# Substitutions in a minibinder against a Chitinimonas acetyltransferase

The target is an acetyltransferase (GNAT) family protein from Chitinimonas.

Target sequence: MSIRLERIISPSAAQLAELYAVCSQAPNYWQLTEGKLLPGKAAIAGWFDGSELPVGRKPDDQQIYGVRLGAELIGMVMALRGWRYPEQTMIGLLLLSERWQGKGLGRAVYEAIEGIIRSWPGMRVVRIGIIASNTPAFPFWHRMGFRETGERRRDLSFLADTILLEKPL

Starting minibinder: MRVNWEELSEEDKEALERLIKELEENGKPLLADMLRRVLAGKASYSAMFAMPPEDEALMSVAFEILERYFREKRAAAAR

Structure prediction before any mutation:
């Protein structure tokens, strides 16, 4: 059985609850990046209401997918096309519930979202930000072909600086 | 993270209002609108990190004020 990415647009209350539940199944991520065990429910709803859209981006540019394995929602991935420049996409979050980690599914999810990104006209670069306290994430992203840009950002929503990495397409 | 405008000092409010006016006068009304939304708590602080570096340079006063604001807010929450 292989994973499938399912686009979420204007989620119902039930879809938000399901997304909250799966994000809550990855407590180590939230602890390492924000110092808490659970995401905020308002923060999850905020992914869909335009509050995180940068200048010049439209709601459809913020692409949010649930990761399905069979009927089960096991994770999510979020990609913002046109992040900073029109030819760049930022993967803002790629998350699997902890029981599904360490099984090769992260690569399958990344390859699926990369395929989607390549289908968008004019995309040349994928970007990510790794919170420096989330040291376990670096080997995975290096294996996916990402390399540090040298840029660090201080977003105090997180416990540490955001380390920017990129992958040419 | 969302800004609560009423928690900012009067000095910081004045500096931010001057910046918004400068952005409008320098042909950057969309940046001014984004900053207004952030300061009103209607946009996330994280939205500020998605702009190109040349636009970030115009926003240095806002980054300084909001970094201090959120650092203080985080320190207060840790008590």
């Amino acid at each position: 059985m292989s994973i499938r990415l399912e686009r979420i647009i204007s989620p119902s209350a039930a879809q938000l609850a399901e997304l909250y539940a799966v994000c809550s199944q990855a407590p180590n991520y939230w602890q390492l990046t924000e110092g808490k065990l659970l995401p905020g429910k308002a923060a999850i709803a905020g992914w869909f209401d335009g509050s995180e859209l940068p200048v010049g981006r439209k709601p459809d540019d913020q692409q949010i997918y649930g990761v399905r394995l069979g009927a089960e929602l096991i994770g999510m991935v979020m990609a913002l096309r046109g992040w900073r420049y029109p030819e760049q996409t930022m993967i803002g979050l790629l998350l699997l519930s902890e029981r599904w980690q360490g099984k090769g599914l992260g690569r399958a999810v990344y390859e699926a979202i990369e395929g989607i990104i390549r289908s968008w006209p004019g995309m040349r670069v994928v970007r990510i930000g790794i919170i420096a306290s989330n040291t376990p994430a670096f080997p995975f992203w290096h294996r996916m072909g990402f390399r540090e840009t040298g840029e660090r950002r201080r977003d105090l929503s997180f416990l540490a600086d955001t380390i920017l990495l990129e992958k040419p397409l | 993270m969302r800004v609560n405008w009423e928690e900012l000092s009067e000095e910081d409010k004045e500096a931010l209002e001057r910046l918004i006016k400068e952005l409008e006068e320098n042909g950057k009304p969309l940046l001014a609108d984004m900053l207004r939304r952030v300061l009103a708590g209607k946009a996330s602080y994280s939205a500020m990190f998605a702009m190109p570096p040349e636009d970030e340079a115009l926003m240095s006063v806002a980054f300084e004020i909001l970094e201090r604001y959120f650092r203080e807010k985080r320190a207060a929450a840790a008590r």

All structures and binding outcomes here are computed predictions, with no experimental measurements behind them.

## Binder helices facing target V55 and L156

The first variant, Y45->I in binder helix 3, is predicted to bind worse than the starting design, which serves as the baseline. The tyrosine only grazes target D155, L156 and S157. Isoleucine settles against L156, but neighboring binder S46 loses its hydrogen bond to target D155, and binder F49 and F70 lose packing on the same loop. These losses may outweigh the gains, which include a salt bridge from binder E67 to target R154.

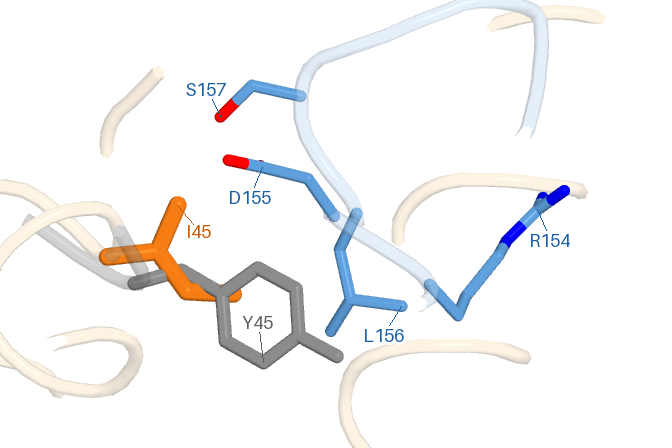
Y45->I beside target R154, D155, L156 and S157, with the old side chain gray, the new one orange and target residues blue. In every panel, a dashed line is a polar contact in that particular model; a bond that most other predictions lack is treated as absent in the text.

L30->K + R37->D, both in helix 2, comes out far behind in the prediction. In the baseline, L30 rests on target V55 and R37 lightly touches target G50 and L53. The variant has no reliable docked position. Placing a charge beside valine and reversing the charge at position 37 are both plausible causes, and the pair does not separate them.

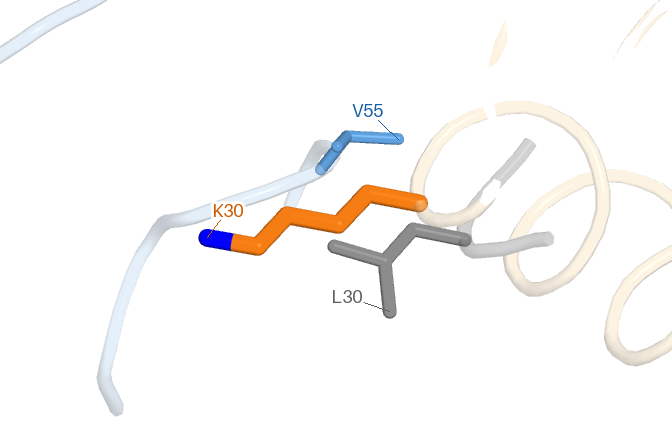
L30->K near target V55.

With F70->K in helix 4, predicted affinity falls. The phenylalanine lies against target L156, whereas the lysine variant cannot be placed with confidence. A flexible, charged side chain is probably a poor substitute for an aromatic ring beside leucine.

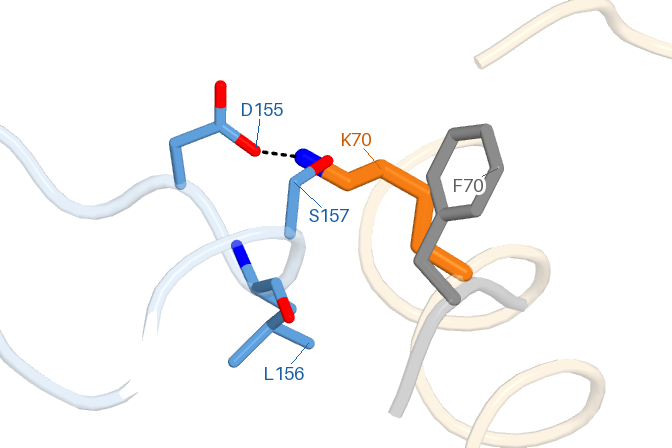
F70->K alongside target D155, L156 and S157.

## Helix 3 and its flanking residues

P52->K, in the loop after helix 3, is predicted to bind better and becomes the baseline. Like proline, lysine packs against target R84 and Y85. Binder Y45 gains packing on target L156, while binder A50 loses its backbone hydrogen bond with target R84. Removing proline may let the loop relax, but the contacts do not clearly explain the gain.

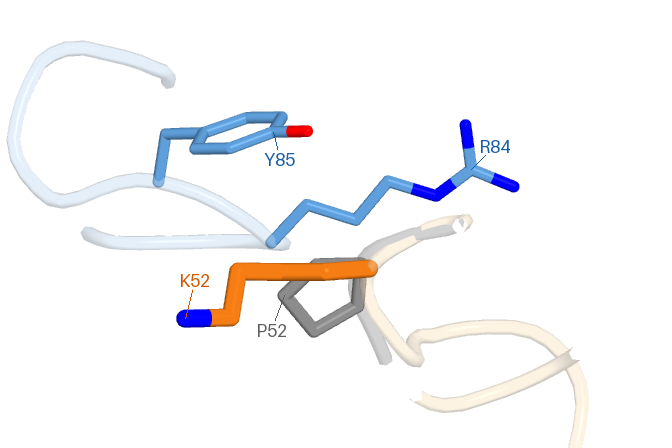
P52->K next to target R84 and Y85.

Predicted affinity rises with A47->I in helix 3, and the substitution is carried forward alongside K52. Alanine has no consistent contact in the current baseline, while the larger isoleucine reaches target E52, presumably covering its nonpolar stem. Binder R2 trades a hydrogen bond to target S51 for a salt bridge with E52. Binder M34 gains packing on target P54, and binder R37 bonds to the backbone of target S51.

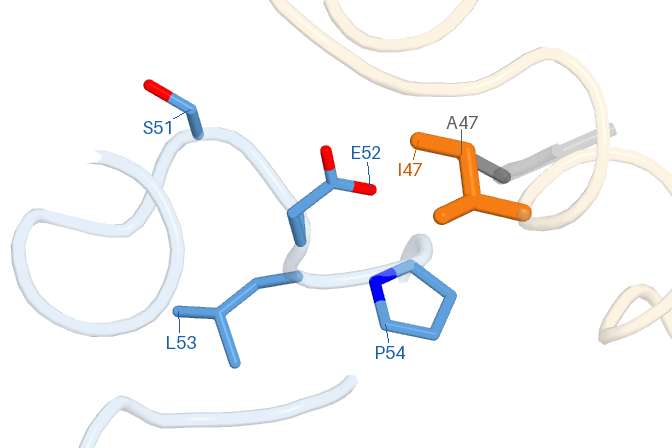
A47->I with target S51, E52, L53 and P54.

A43->M, in the loop before helix 3, is predicted to bind much worse. Alanine sits against target E52, but methionine only brushes target S51 and L53. Binder R37 loses its hydrogen bonds to the backbone of those residues, and binder M34 leaves target P54, suggesting that the longer side chain crowds this part of the interface.

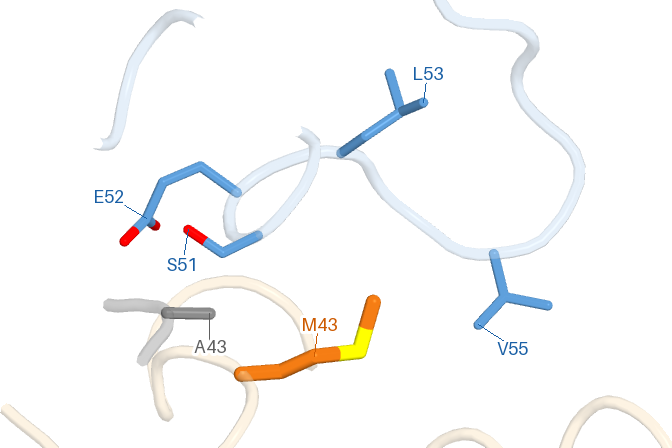
A43->M near target S51, E52, L53 and V55.

The prediction puts I47->H + P53->W far behind the baseline. I47 packs against target E52, and P53, at the start of helix 4, is in marginal contact with target Y85. No dependable binding arrangement emerges for the variant. The more polar histidine, the bulky tryptophan or the loss of proline could each contribute.

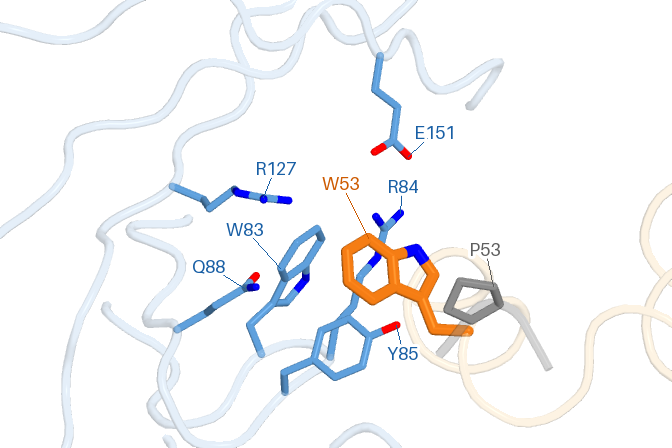
P53->W laid onto the earlier design's pose, with target residues including W83, R84 and Y85.

S46->Y in helix 3 lowers predicted affinity sharply. Serine donates a hydrogen bond to target D155, which tyrosine scarcely contacts. Both carry a hydroxyl, but the ring holds it much farther from the backbone, probably too far for this bond. Elsewhere, binder L31 and M34 lose their packing on target V55 and P54, respectively.

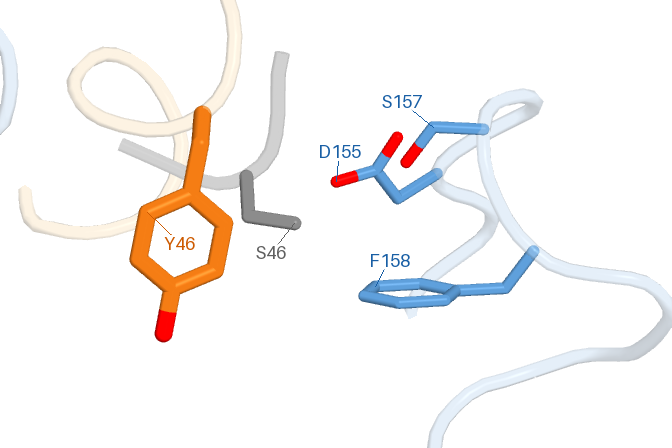
S46->Y beside target D155, S157 and F158.

For Y45->W + S46->T, the prediction is much weaker binding. Y45 now rests on target D155 and S157; tryptophan lies on D155 and L156 and adds a hydrogen bond to the backbone of target R154. Threonine, however, fails to keep the bond from serine to D155. That loss echoes the earlier variants at these positions, although neither substitution is isolated here.

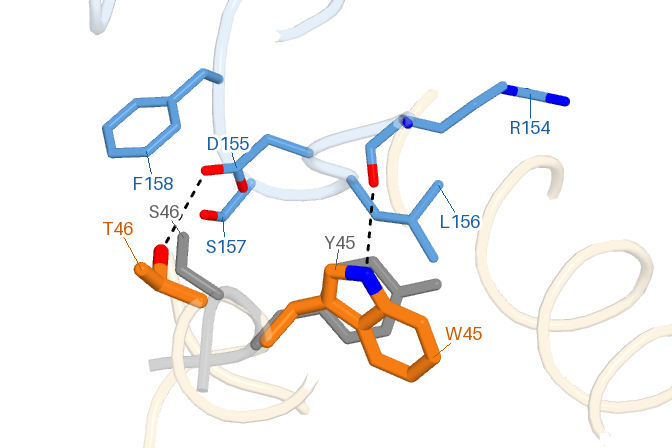
Y45->W + S46->T along target residues R154 to F158.

K42->Q + I47->F comes out far behind in the prediction. Binder loop position 42 makes only glancing contact before and after. Phenylalanine extends the packing at position 47 from target E52 to L53 and P54, but binder M34 loses P54, and binder Y45 and F70 lose target S157. The ring may displace its neighbors, though removing the lysine's charge could also matter.

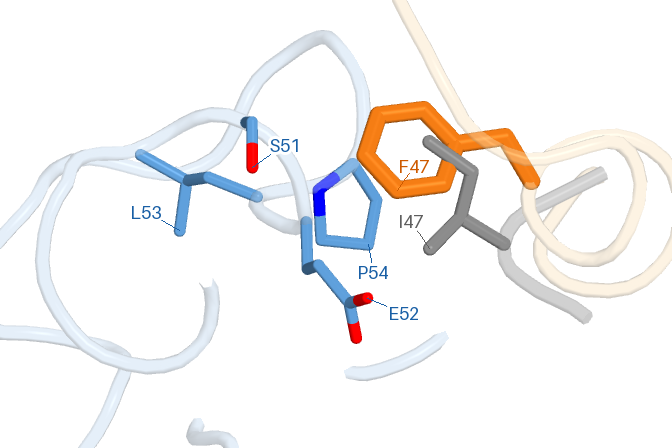
I47->F with target S51, E52, L53 and P54.

## Contacts around target S51, R84 and R154

Predicted affinity falls steeply with R37->E in helix 2. Arginine lies against target S51 and hydrogen bonds to the backbone of S51 and L53, whereas the glutamate variant finds no well-defined position on the target. Glutamate cannot donate hydrogen bonds to backbone carbonyls, a likely reason for the loss. The earlier variant containing R37->D also fits a dislike of acidic residues here.

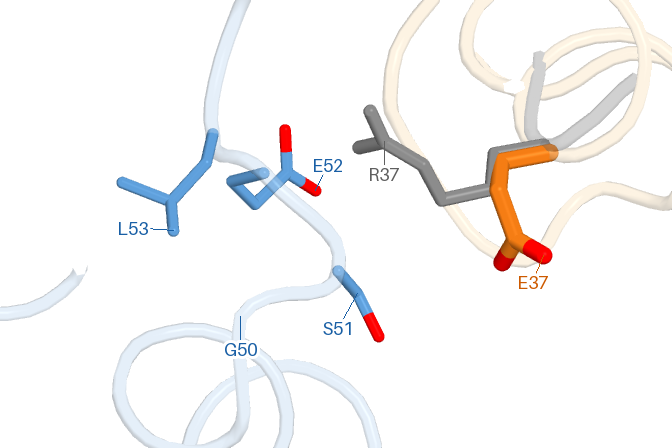
R37->E laid onto the earlier design's pose, near target G50, S51, E52 and L53.

P53->V is predicted to bind much worse. Proline hardly touches target Y85, yet the variant yields no trustworthy complex, so direct contacts do not explain the result. Proline may set the backbone geometry at the start of helix 4, which would also fit the variant containing P53->W.

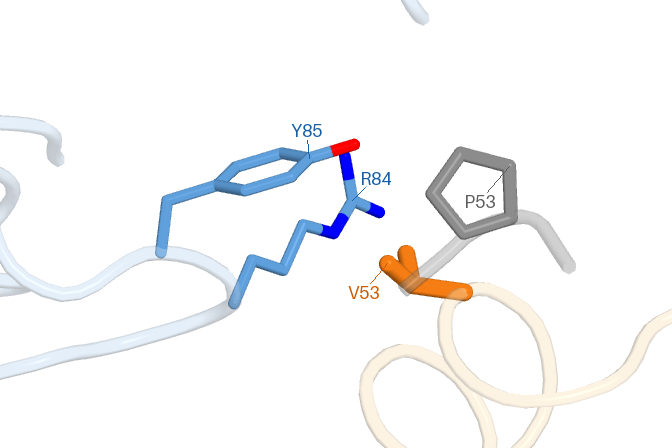
P53->V laid onto the earlier design's pose, beside target R84 and Y85.

F49->M in helix 3 comes out behind in the prediction. Both residues make a backbone hydrogen bond to target R84. Phenylalanine, however, spreads across target R153, R154 and D155, while methionine reaches only R153. A broad, flat ring appears to cover this stretch better than a narrow chain.

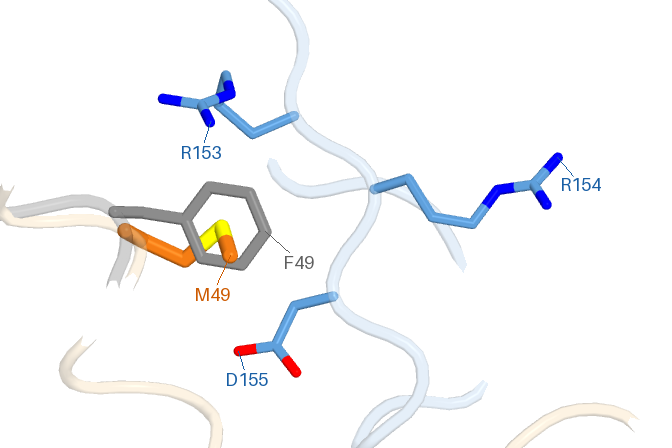
F49->M next to target R153, R154 and D155.

With F49->E + E67->Y, predicted affinity drops by a large margin. Glutamate at position 49 gives up the ring's packing and brings a negative charge close to target D155. In helix 4, tyrosine replaces the salt bridge from E67 to target R154 with packing on R154 and L156. Both changes look electrostatically unfavorable, and their shares of the loss are unknown.

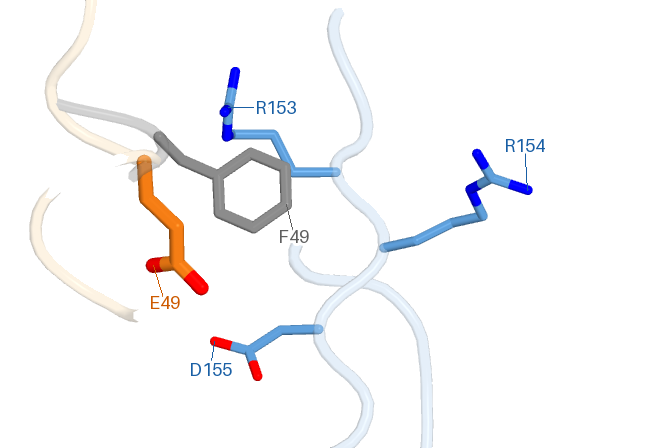
F49->E next to target R153, R154 and D155.

The variant I47->K is predicted to bind worse. Lysine keeps the packing against target E52 and adds a salt bridge to it, while binder E56 gains one with target R84. The contacts therefore do not account for the decline. One possibility is that the charge pair fails to repay the cost of stripping water from lysine.

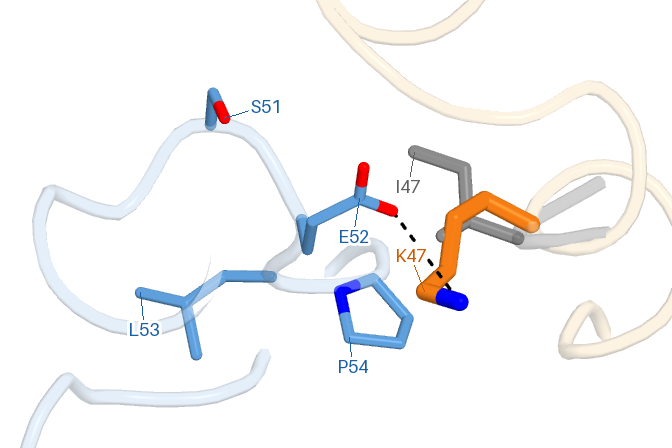
I47->K with target S51, E52, L53 and P54.

## The surroundings of target P54 and V55

M34->F + M51->L comes out ahead in the prediction and becomes the baseline. In helix 2, phenylalanine covers target P54 and V55, as methionine does. In the loop after helix 3, M51 only skims target V55 and R84, whereas L51 makes a backbone hydrogen bond to R84. Binder R2 and S44 regain hydrogen bonds with target S51, while R2 loses its salt bridge and binder L30 and L31 withdraw from target V55. A rigid ring may suit this nonpolar patch, and leucine may seat the loop better, but the gain belongs to the pair.

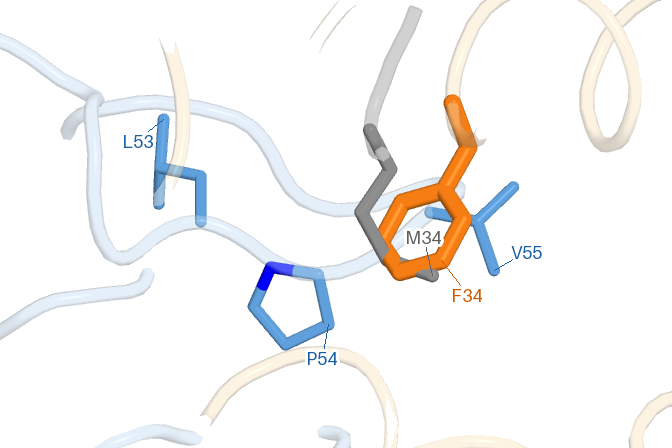
M34->F beside target L53, P54 and V55.

A40->S + D55->E leaves predicted affinity about level, and the baseline is retained. Position 40 in helix 2 has no consistent target contact with either side chain. In helix 4, D55 has none either, and the longer glutamate just reaches target V55. Modest changes this peripheral would be expected to matter little.

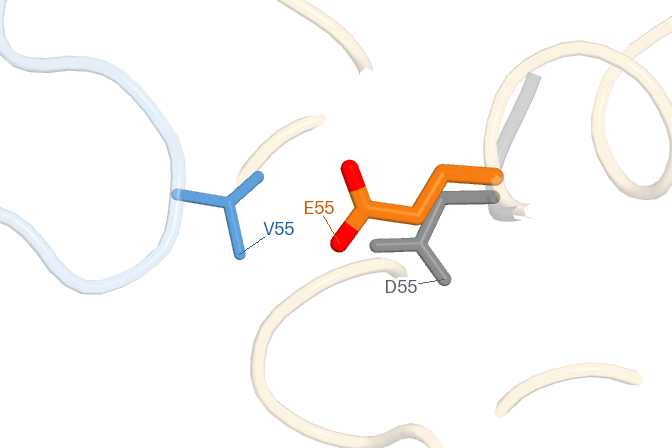
Binder D55->E near target V55.

## The whole interface

The best design carries M34->F + A47->I + M51->L + P52->K. It is predicted to bind far better than the starting design, and its interface is modelled with confidence.

Final minibinder: MRVNWEELSEEDKEALERLIKELEENGKPLLADFLRRVLAGKASYSIMFALKPEDEALMSVAFEILERYFREKRAAAAR

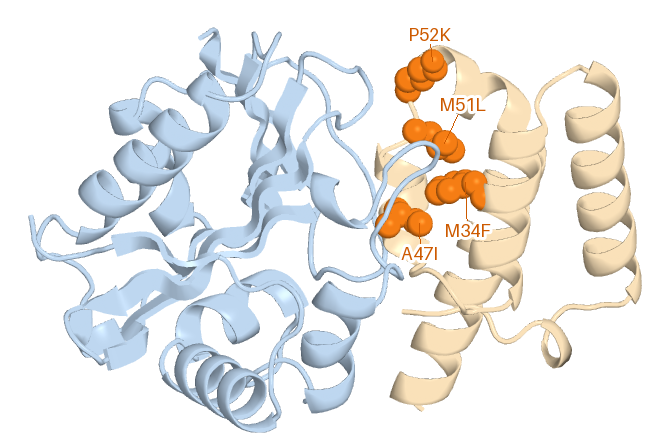
The final complex, with the target pale blue, the binder pale orange and the side chains that differ from the start as orange spheres.

The predictions favor a binder that holds three target loops at once. Along target S51 to V55, they favor isoleucine at binder position 47 against E52, a small residue at 43, and a nonpolar side chain at 34 over P54 and V55, with phenylalanine supported only in combination with L51. Binder R37 supplies a donor to the target backbone, and binder R2 and S44 add hydrogen bonds.

Along target R153 to F158, the favored binder residues are a small hydroxyl at S46 for target D155 and aromatic rings at Y45, F49 and F70, with further contacts from M1 and R74. At target W83 to Y85, binder A50 and K52 provide packing, the backbones of F49 and L51 bond to target R84, and binder E54 bonds to target Y85. Binder P53 appears worth keeping despite its minimal contact.

The predictions disfavor bulk at binder positions 43 and 46, an acidic residue at 37 and probably at 49, and lysine in place of I47 or F70. They also suggest judging each substitution across the whole interface, since a new local contact often comes with losses elsewhere.